Interviewer: The target is an RRM domain-containing protein from Cryptosporidium: MSNNSRILYVRQLPYDISSTDLYDIFGRHGTIRQIRRGVGEDTKGTAFVVYDEIEDAKSALKQLSGFQVSGRYLTVLFFNNKSHY

The starting binder is an antibody Fv, with heavy and light chains: VH: DVQLKQSGPGLVQPSQSLSITCTVSGFSLEDSNIHWVRQSPGKGLEWLGVIFVNGRTHYNAAFISRLTISKDNSKSQVFFKMNSLQANDTGIYYCGRETYSGEIEYWGQGTSVTVSS VL: DIQMTQTTSSLSASLGDRVTISCRASQDIQGEVNWYQQKPDGTVKLLIYYANRLQSGVPSRFSGSGSGTDYSLTISNLEQEDIATYFCQQNRGAHHTFGGGTKLEIK

Where do they meet?

Designer: The site spans the target's strand residues Tyr9, Arg11, Gly66 and Arg72 through Leu77, the helical stretch from Leu61 to Leu64, and loop residues including Ser2, Gln12, Tyr15 and Ser65. Numbering is sequential along each chain, with no antibody scheme applied. All structures and outcomes here are model predictions, so experiments might show something different.

Interviewer: Each mutant is compared with the parent sequence, the best design so far. What happens with heavy Tyr100 to Phe and heavy Ser101 to Asp?

Designer: That mutant underperforms in silico. In the parent, these CDR-H3 residues hydrogen-bond to target Arg11 through their backbones, and Tyr100 rests against target Tyr9 and Leu77. The mutant cannot be placed reliably, so its contacts offer no explanation.

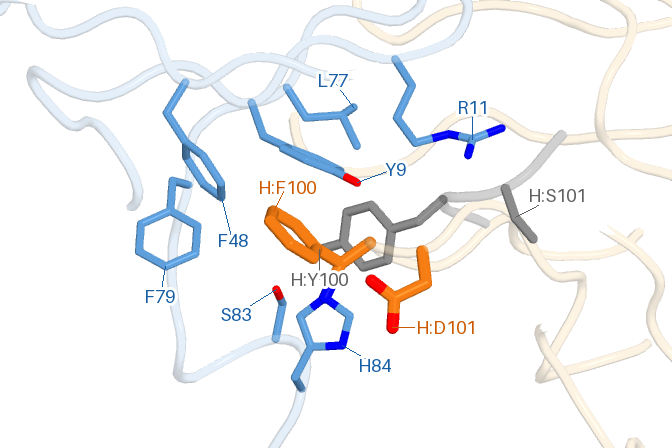
Heavy Tyr100 to Phe and Ser101 to Asp near target Tyr9, Arg11 and Leu77, with old side chains gray, new ones orange and target residues blue. Here and below, any dashes link polar atoms that lie close in one sampled model; the text follows the consensus of the predictions, so the two can differ.

Interviewer: And heavy Val53 to Met, in CDR-H2?

Designer: It is inferior by the score. Valine sits against target Leu77, while methionine leaves the binding pose uncertain. Both are hydrophobic, so the longer, more flexible shape may be the difficulty.

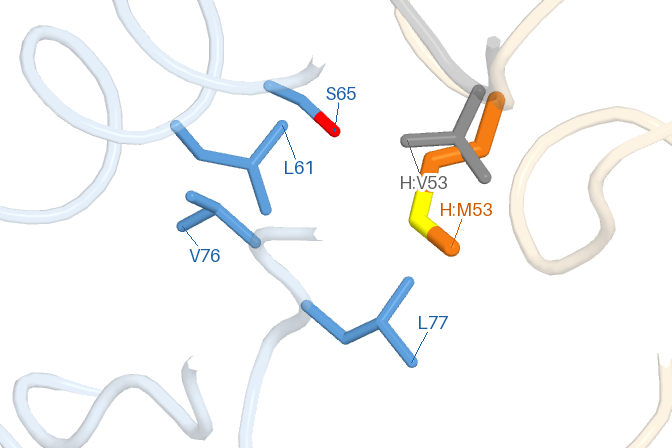
Heavy Val53 to Met, overlaid on the parent's pose, near target Leu61, Val76 and Leu77.

Interviewer: What about heavy Ser101 to Leu with heavy Gly102 to Asp?

Designer: The pair underperforms in silico. Ser101 has its backbone bond to target Arg11, and Gly102 only grazes target Arg11 and Gln12. No dependable pose emerges for the mutant. Replacing glycine could restrict the loop, but the two effects cannot be separated.

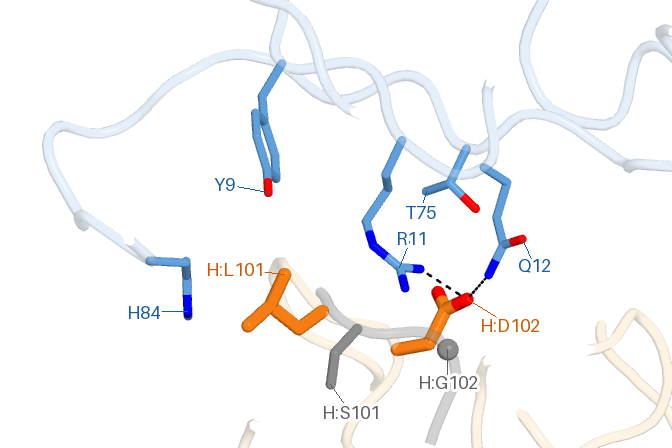
Heavy Ser101 to Leu and Gly102 to Asp near target Arg11 and Gln12.

Interviewer: How do heavy Asn54 to Ile and light Glu32 to Arg fare?

Designer: They are far inferior by the score. Asn54 hydrogen-bonds to the backbone of target Lys62 and Ser65, and Glu32, in CDR-L1, forms a salt bridge with target Arg72. The mutant's placement is uncertain, but isoleucine's side chain cannot hydrogen-bond, and arginine would face a like charge. Either could contribute.

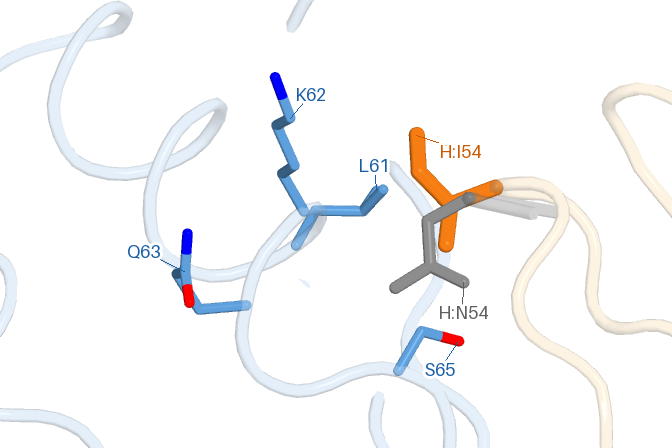
Heavy Asn54 to Ile near target Lys62 and Ser65.

Interviewer: Take light Gln30 to Phe with light Arg53 to Asn.

Designer: This mutant underperforms in silico. Gln30 lies against target Tyr15, and Arg53, in CDR-L2, brushes target Asp42. Phenylalanine might seem a natural partner for tyrosine, but there is no trustworthy pose to show what either new residue does.

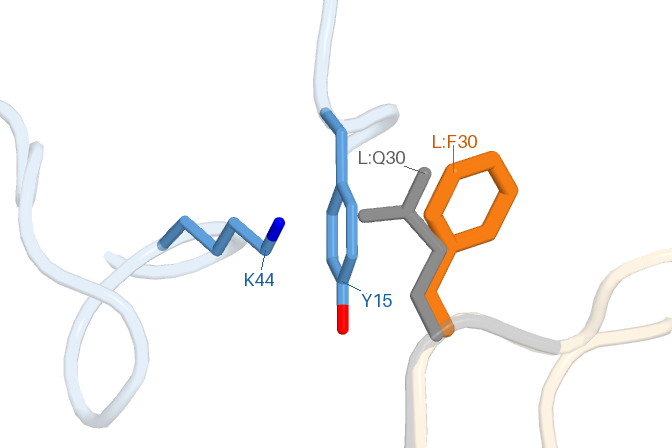
Light Gln30 to Phe, overlaid on the parent's pose, near target Tyr15 and Lys44.

Interviewer: What comes of heavy Tyr100 to Leu and heavy Ser101 to Gln?

Designer: The mutant outperforms the parent in silico, and both substitutions carry forward. Leu100 keeps the backbone bond to target Arg11, though it lacks tyrosine's packing in this model. Gln101 trades serine's bond to Arg11 for one to the backbone of target Gln12, and heavy Thr99 gains a backbone bond to Arg11. The loop may settle more favorably, though neither substitution can be credited alone.

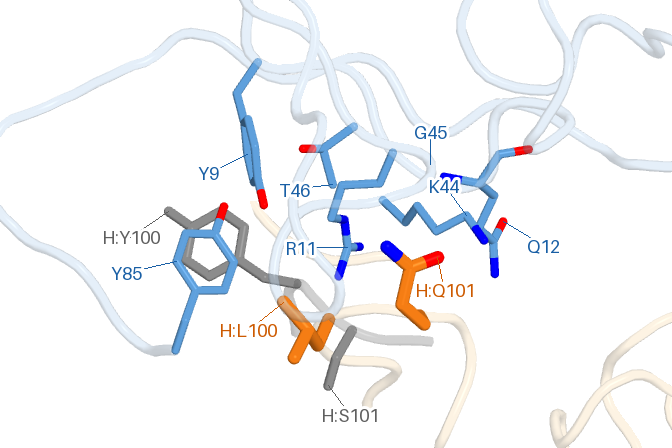
Heavy Tyr100 to Leu and Ser101 to Gln near target Tyr9, Arg11 and Gln12.

Interviewer: And light Asn91 to His, in CDR-L3?

Designer: It is about level by the score, so Asn91 stays. Although asparagine bonds to target Gln12 through its backbone in the starting design, neither it nor histidine holds a stable contact here, which may explain the indifference.

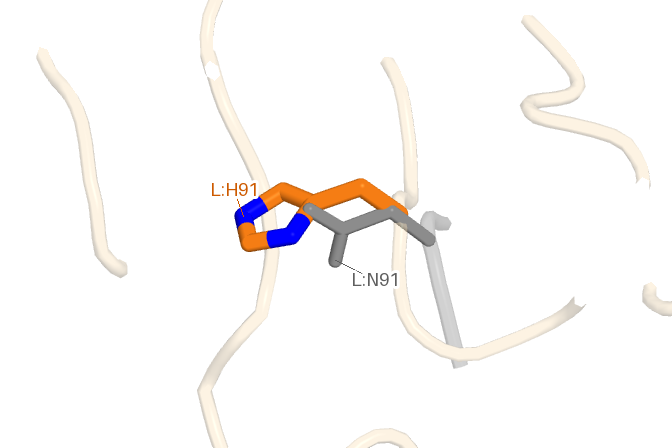
Light Asn91 to His, with no target residue close enough to be drawn.

Interviewer: What does light Arg92 to Tyr do?

Designer: It is superior by the score and joins the parent sequence. Arginine at this CDR-L3 position sits close to target Arg72, positive against positive. Tyrosine packs against target Tyr15 and bonds to Arg72 through its backbone. Relieving repulsion while offering an aromatic surface probably helps. Elsewhere, light Gln30 bonds to target Lys44, light Tyr50 bonds to the backbone of target Glu41, and heavy Glu30 meets target Ser2, while heavy Thr99 loses its bond.

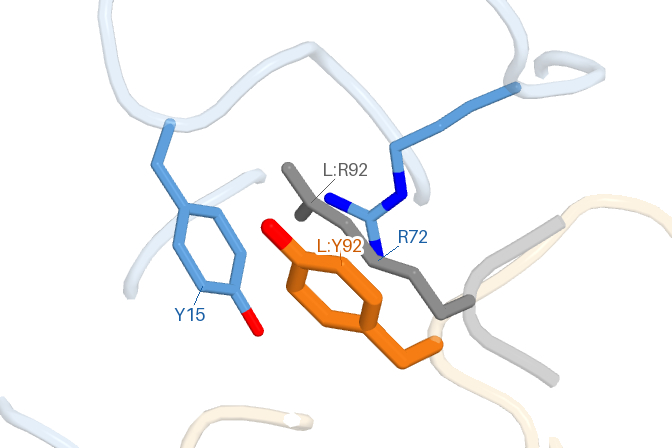
Light Arg92 to Tyr near target Tyr15 and Arg72.

Interviewer: How about light Tyr50 to His with light Ala94 to Gly?

Designer: Together they outperform in silico, and both enter the parent sequence. Tyr50 packs against target Glu41 and bonds to its backbone, whereas histidine only skims target Glu41 and Tyr15. Ala94 rests on target Tyr73, whereas glycine hardly reaches target Gly71 and Tyr73. Contacts thin out, so they do not explain the gain. Glycine might let CDR-L3 sit more comfortably, but its effect is not isolated.

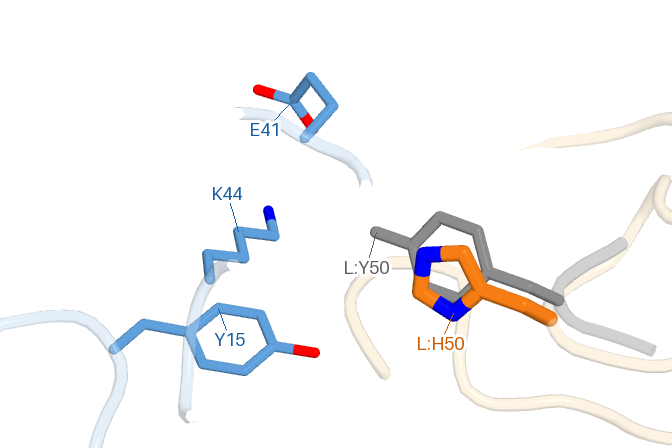
Light Tyr50 to His near target Tyr15, Glu41 and Lys44.

Interviewer: Consider heavy Glu30 to Thr and heavy Val53 to Thr.

Designer: By the score, that mutant is inferior. Position 30, in CDR-H1, gives up its contact with target Ser2. Thr53 still meets target Leu77 and adds hydrogen bonds to target Ser65 and the Val76 backbone, while heavy Asn54 stops packing against target Lys62. The added bonds may not repay the cost of burying a hydroxyl, although Thr30 could also be responsible.

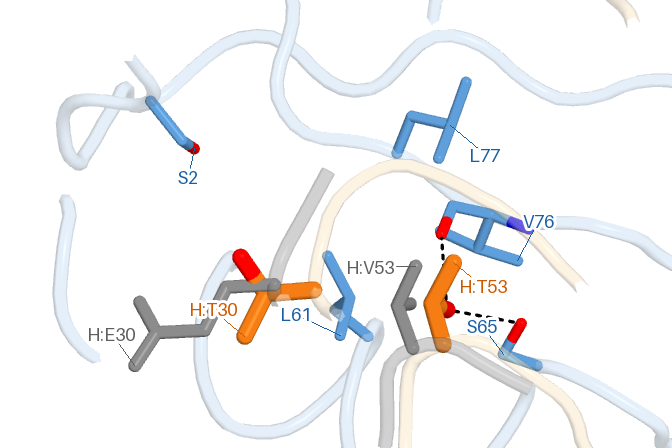
Heavy Glu30 to Thr and Val53 to Thr near target Ser2, Ser65, Val76 and Leu77.

Interviewer: And heavy Glu30 to Ser with heavy Leu100 to Gln?

Designer: They perform much like the parent in silico and are not kept. Ser30 loses touch with target Ser2. Gln100 exchanges the packing that leucine now makes with target Tyr9 for a hydrogen bond to target Ser83, keeping the backbone bond to target Arg11. Both positions may be tolerant, or their effects may cancel.

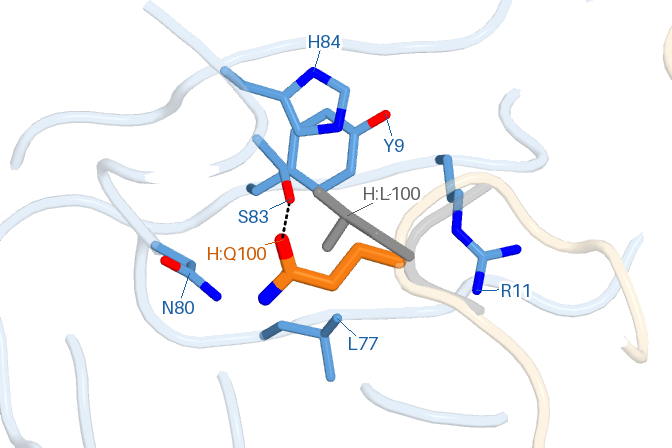
Heavy Leu100 to Gln near target Tyr9, Arg11 and Ser83.

Interviewer: What follows from heavy Ser28 to Met and heavy Arg56 to Gly?

Designer: The mutant underperforms by a wide margin in silico. Ser28 lies against target Met1, which methionine only grazes. Arg56, in CDR-H2, bonds to the backbone of target Gln63 and Ser65 and covers Gly66, and glycine retains none of that. Heavy Asn54 also loses a bond to the target Leu61 backbone. Arginine suits exposed backbone carbonyls, so its removal is the likelier cause, though unproven.

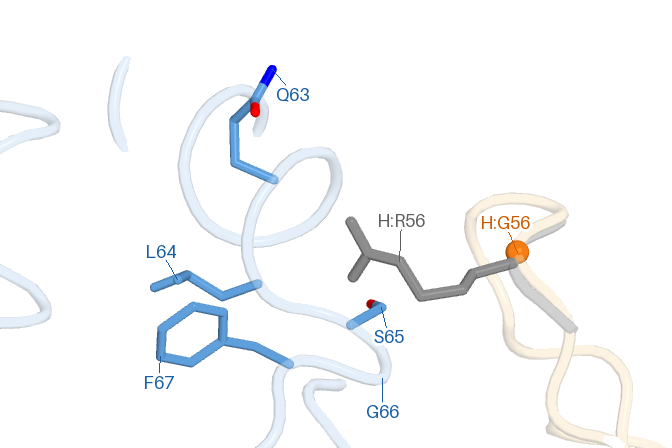
Heavy Arg56 to Gly near target Gln63, Ser65 and Gly66.

Interviewer: What about heavy Gln101 to Ile with heavy Gly102 to Asn?

Designer: That combination is inferior by the score. Both parent residues now only brush target Arg11. Asn102 does likewise, and Ile101 has no lasting contact. Further away, heavy Asn54 loses its bond to target Leu61 and light Tyr92 its packing against target Arg72, while heavy Glu98 and Leu100 gain contacts. The local contacts explain little, and an altered loop shape is only a possibility.

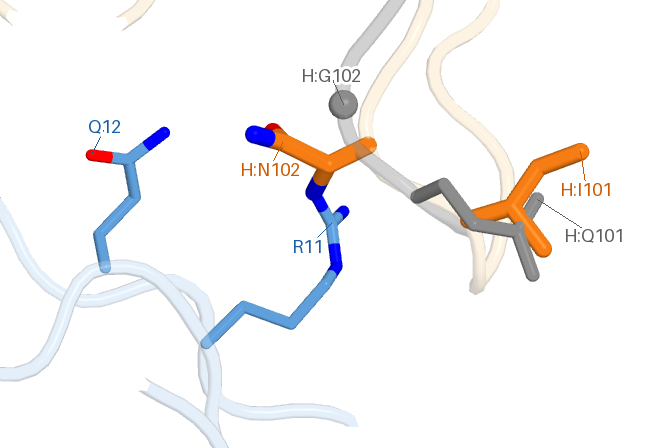
Heavy Gln101 to Ile and Gly102 to Asn near target Arg11 and Gln12.

Interviewer: How does the design take heavy Asp31 to Tyr and light Glu32 to Gln?

Designer: It is far inferior by the score. Asp31, in CDR-H1, hydrogen-bonds to target Ser2, whereas tyrosine reaches target Asn3 and Phe78, and heavy Asn33 loses its bond to target Thr75. Gln32 keeps glutamate's hydrogen bond to target Tyr15 but loses the packing there and the salt bridge with target Arg72. Both mutants lacking this glutamate fare much worse, suggesting its charge matters, although each carries another substitution.

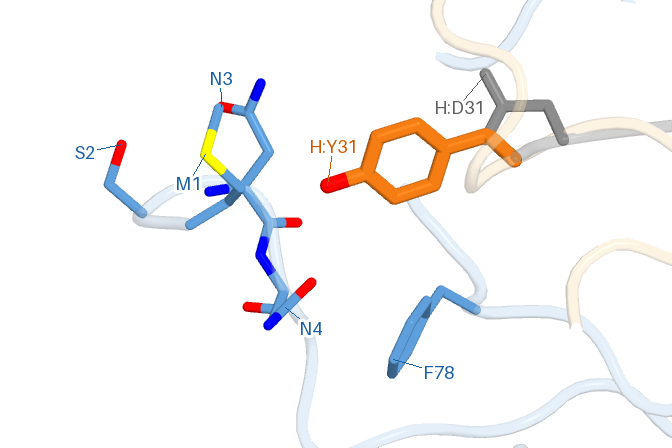
Heavy Asp31 to Tyr near target Ser2, Asn3 and Phe78.

Interviewer: And light Gly94 to Ile?

Designer: In silico, it underperforms. Isoleucine presses against target Gly71 and Tyr73, which glycine scarcely meets, but light Glu32 loses its packing against target Tyr15. The extra bulk may nudge the light chain out of position.

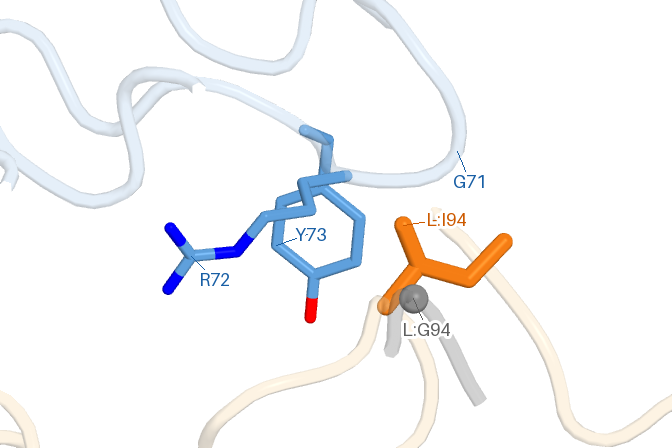
Light Gly94 to Ile near target Gly71, Arg72 and Tyr73.

Interviewer: What about light Gly94 to Val?

Designer: Valine is far inferior by the score. It adds packing against target Tyr73, and light Glu32 again loses its packing against target Tyr15. Valine and isoleucine both branch close to the backbone, which this loop may accommodate poorly. The contacts do not show why the smaller one costs more.

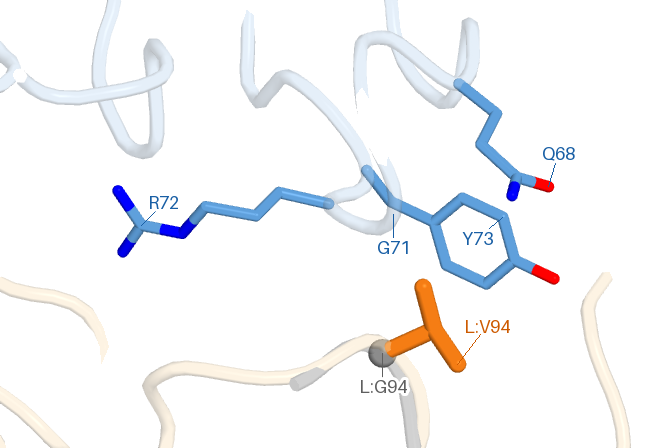
Light Gly94 to Val near target Gly71, Arg72 and Tyr73.

Interviewer: Which design is best overall?

Designer: It carries heavy Tyr100 to Leu and Ser101 to Gln, plus light Tyr50 to His, Arg92 to Tyr and Ala94 to Gly. It far outperforms the start in silico, with a confidently predicted interface: VH: DVQLKQSGPGLVQPSQSLSITCTVSGFSLEDSNIHWVRQSPGKGLEWLGVIFVNGRTHYNAAFISRLTISKDNSKSQVFFKMNSLQANDTGIYYCGRETLQGEIEYWGQGTSVTVSS VL: DIQMTQTTSSLSASLGDRVTISCRASQDIQGEVNWYQQKPDGTVKLLIYHANRLQSGVPSRFSGSGSGTDYSLTISNLEQEDIATYFCQQNYGGHHTFGGGTKLEIK

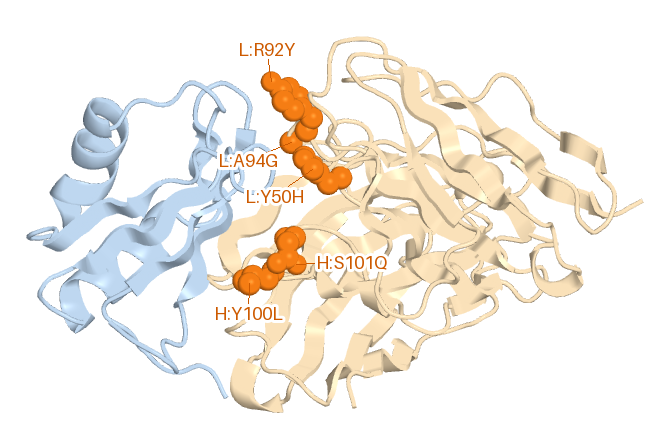
The whole final complex, with the target pale blue, the binder pale orange and side chains that differ from the start as orange spheres.

Interviewer: So what does this target want from a binder?

Designer: The predictions favor hydrogen-bonding side chains, heavy Asn54 and Arg56, along the target backbone from Leu61 to Ser65, with heavy Asp31 at target Ser2 and heavy Asn33 at target Thr75. Compact, nonpolar heavy Val53 suits target Leu77, and heavy Phe52 and His58 cover target Gly66 and Tyr73. Target Arg11 takes a salt bridge from heavy Glu98 and a backbone bond from heavy position 100, where leucine and glutamine both appear acceptable.

Around target Arg72 and Tyr15, they favor acidic light Glu32, neutral aromatic light Tyr92 and glycine at light 94. Single substitutions argue against positive charge at light 92, branched side chains at light 94 and methionine at heavy 53. Paired substitutions argue, less directly, against replacing heavy Asp31, Asn54, Arg56, Gly102 or light Glu32. For predicted binding, matching charges and leaving the loops room seem to matter more than adding contacts.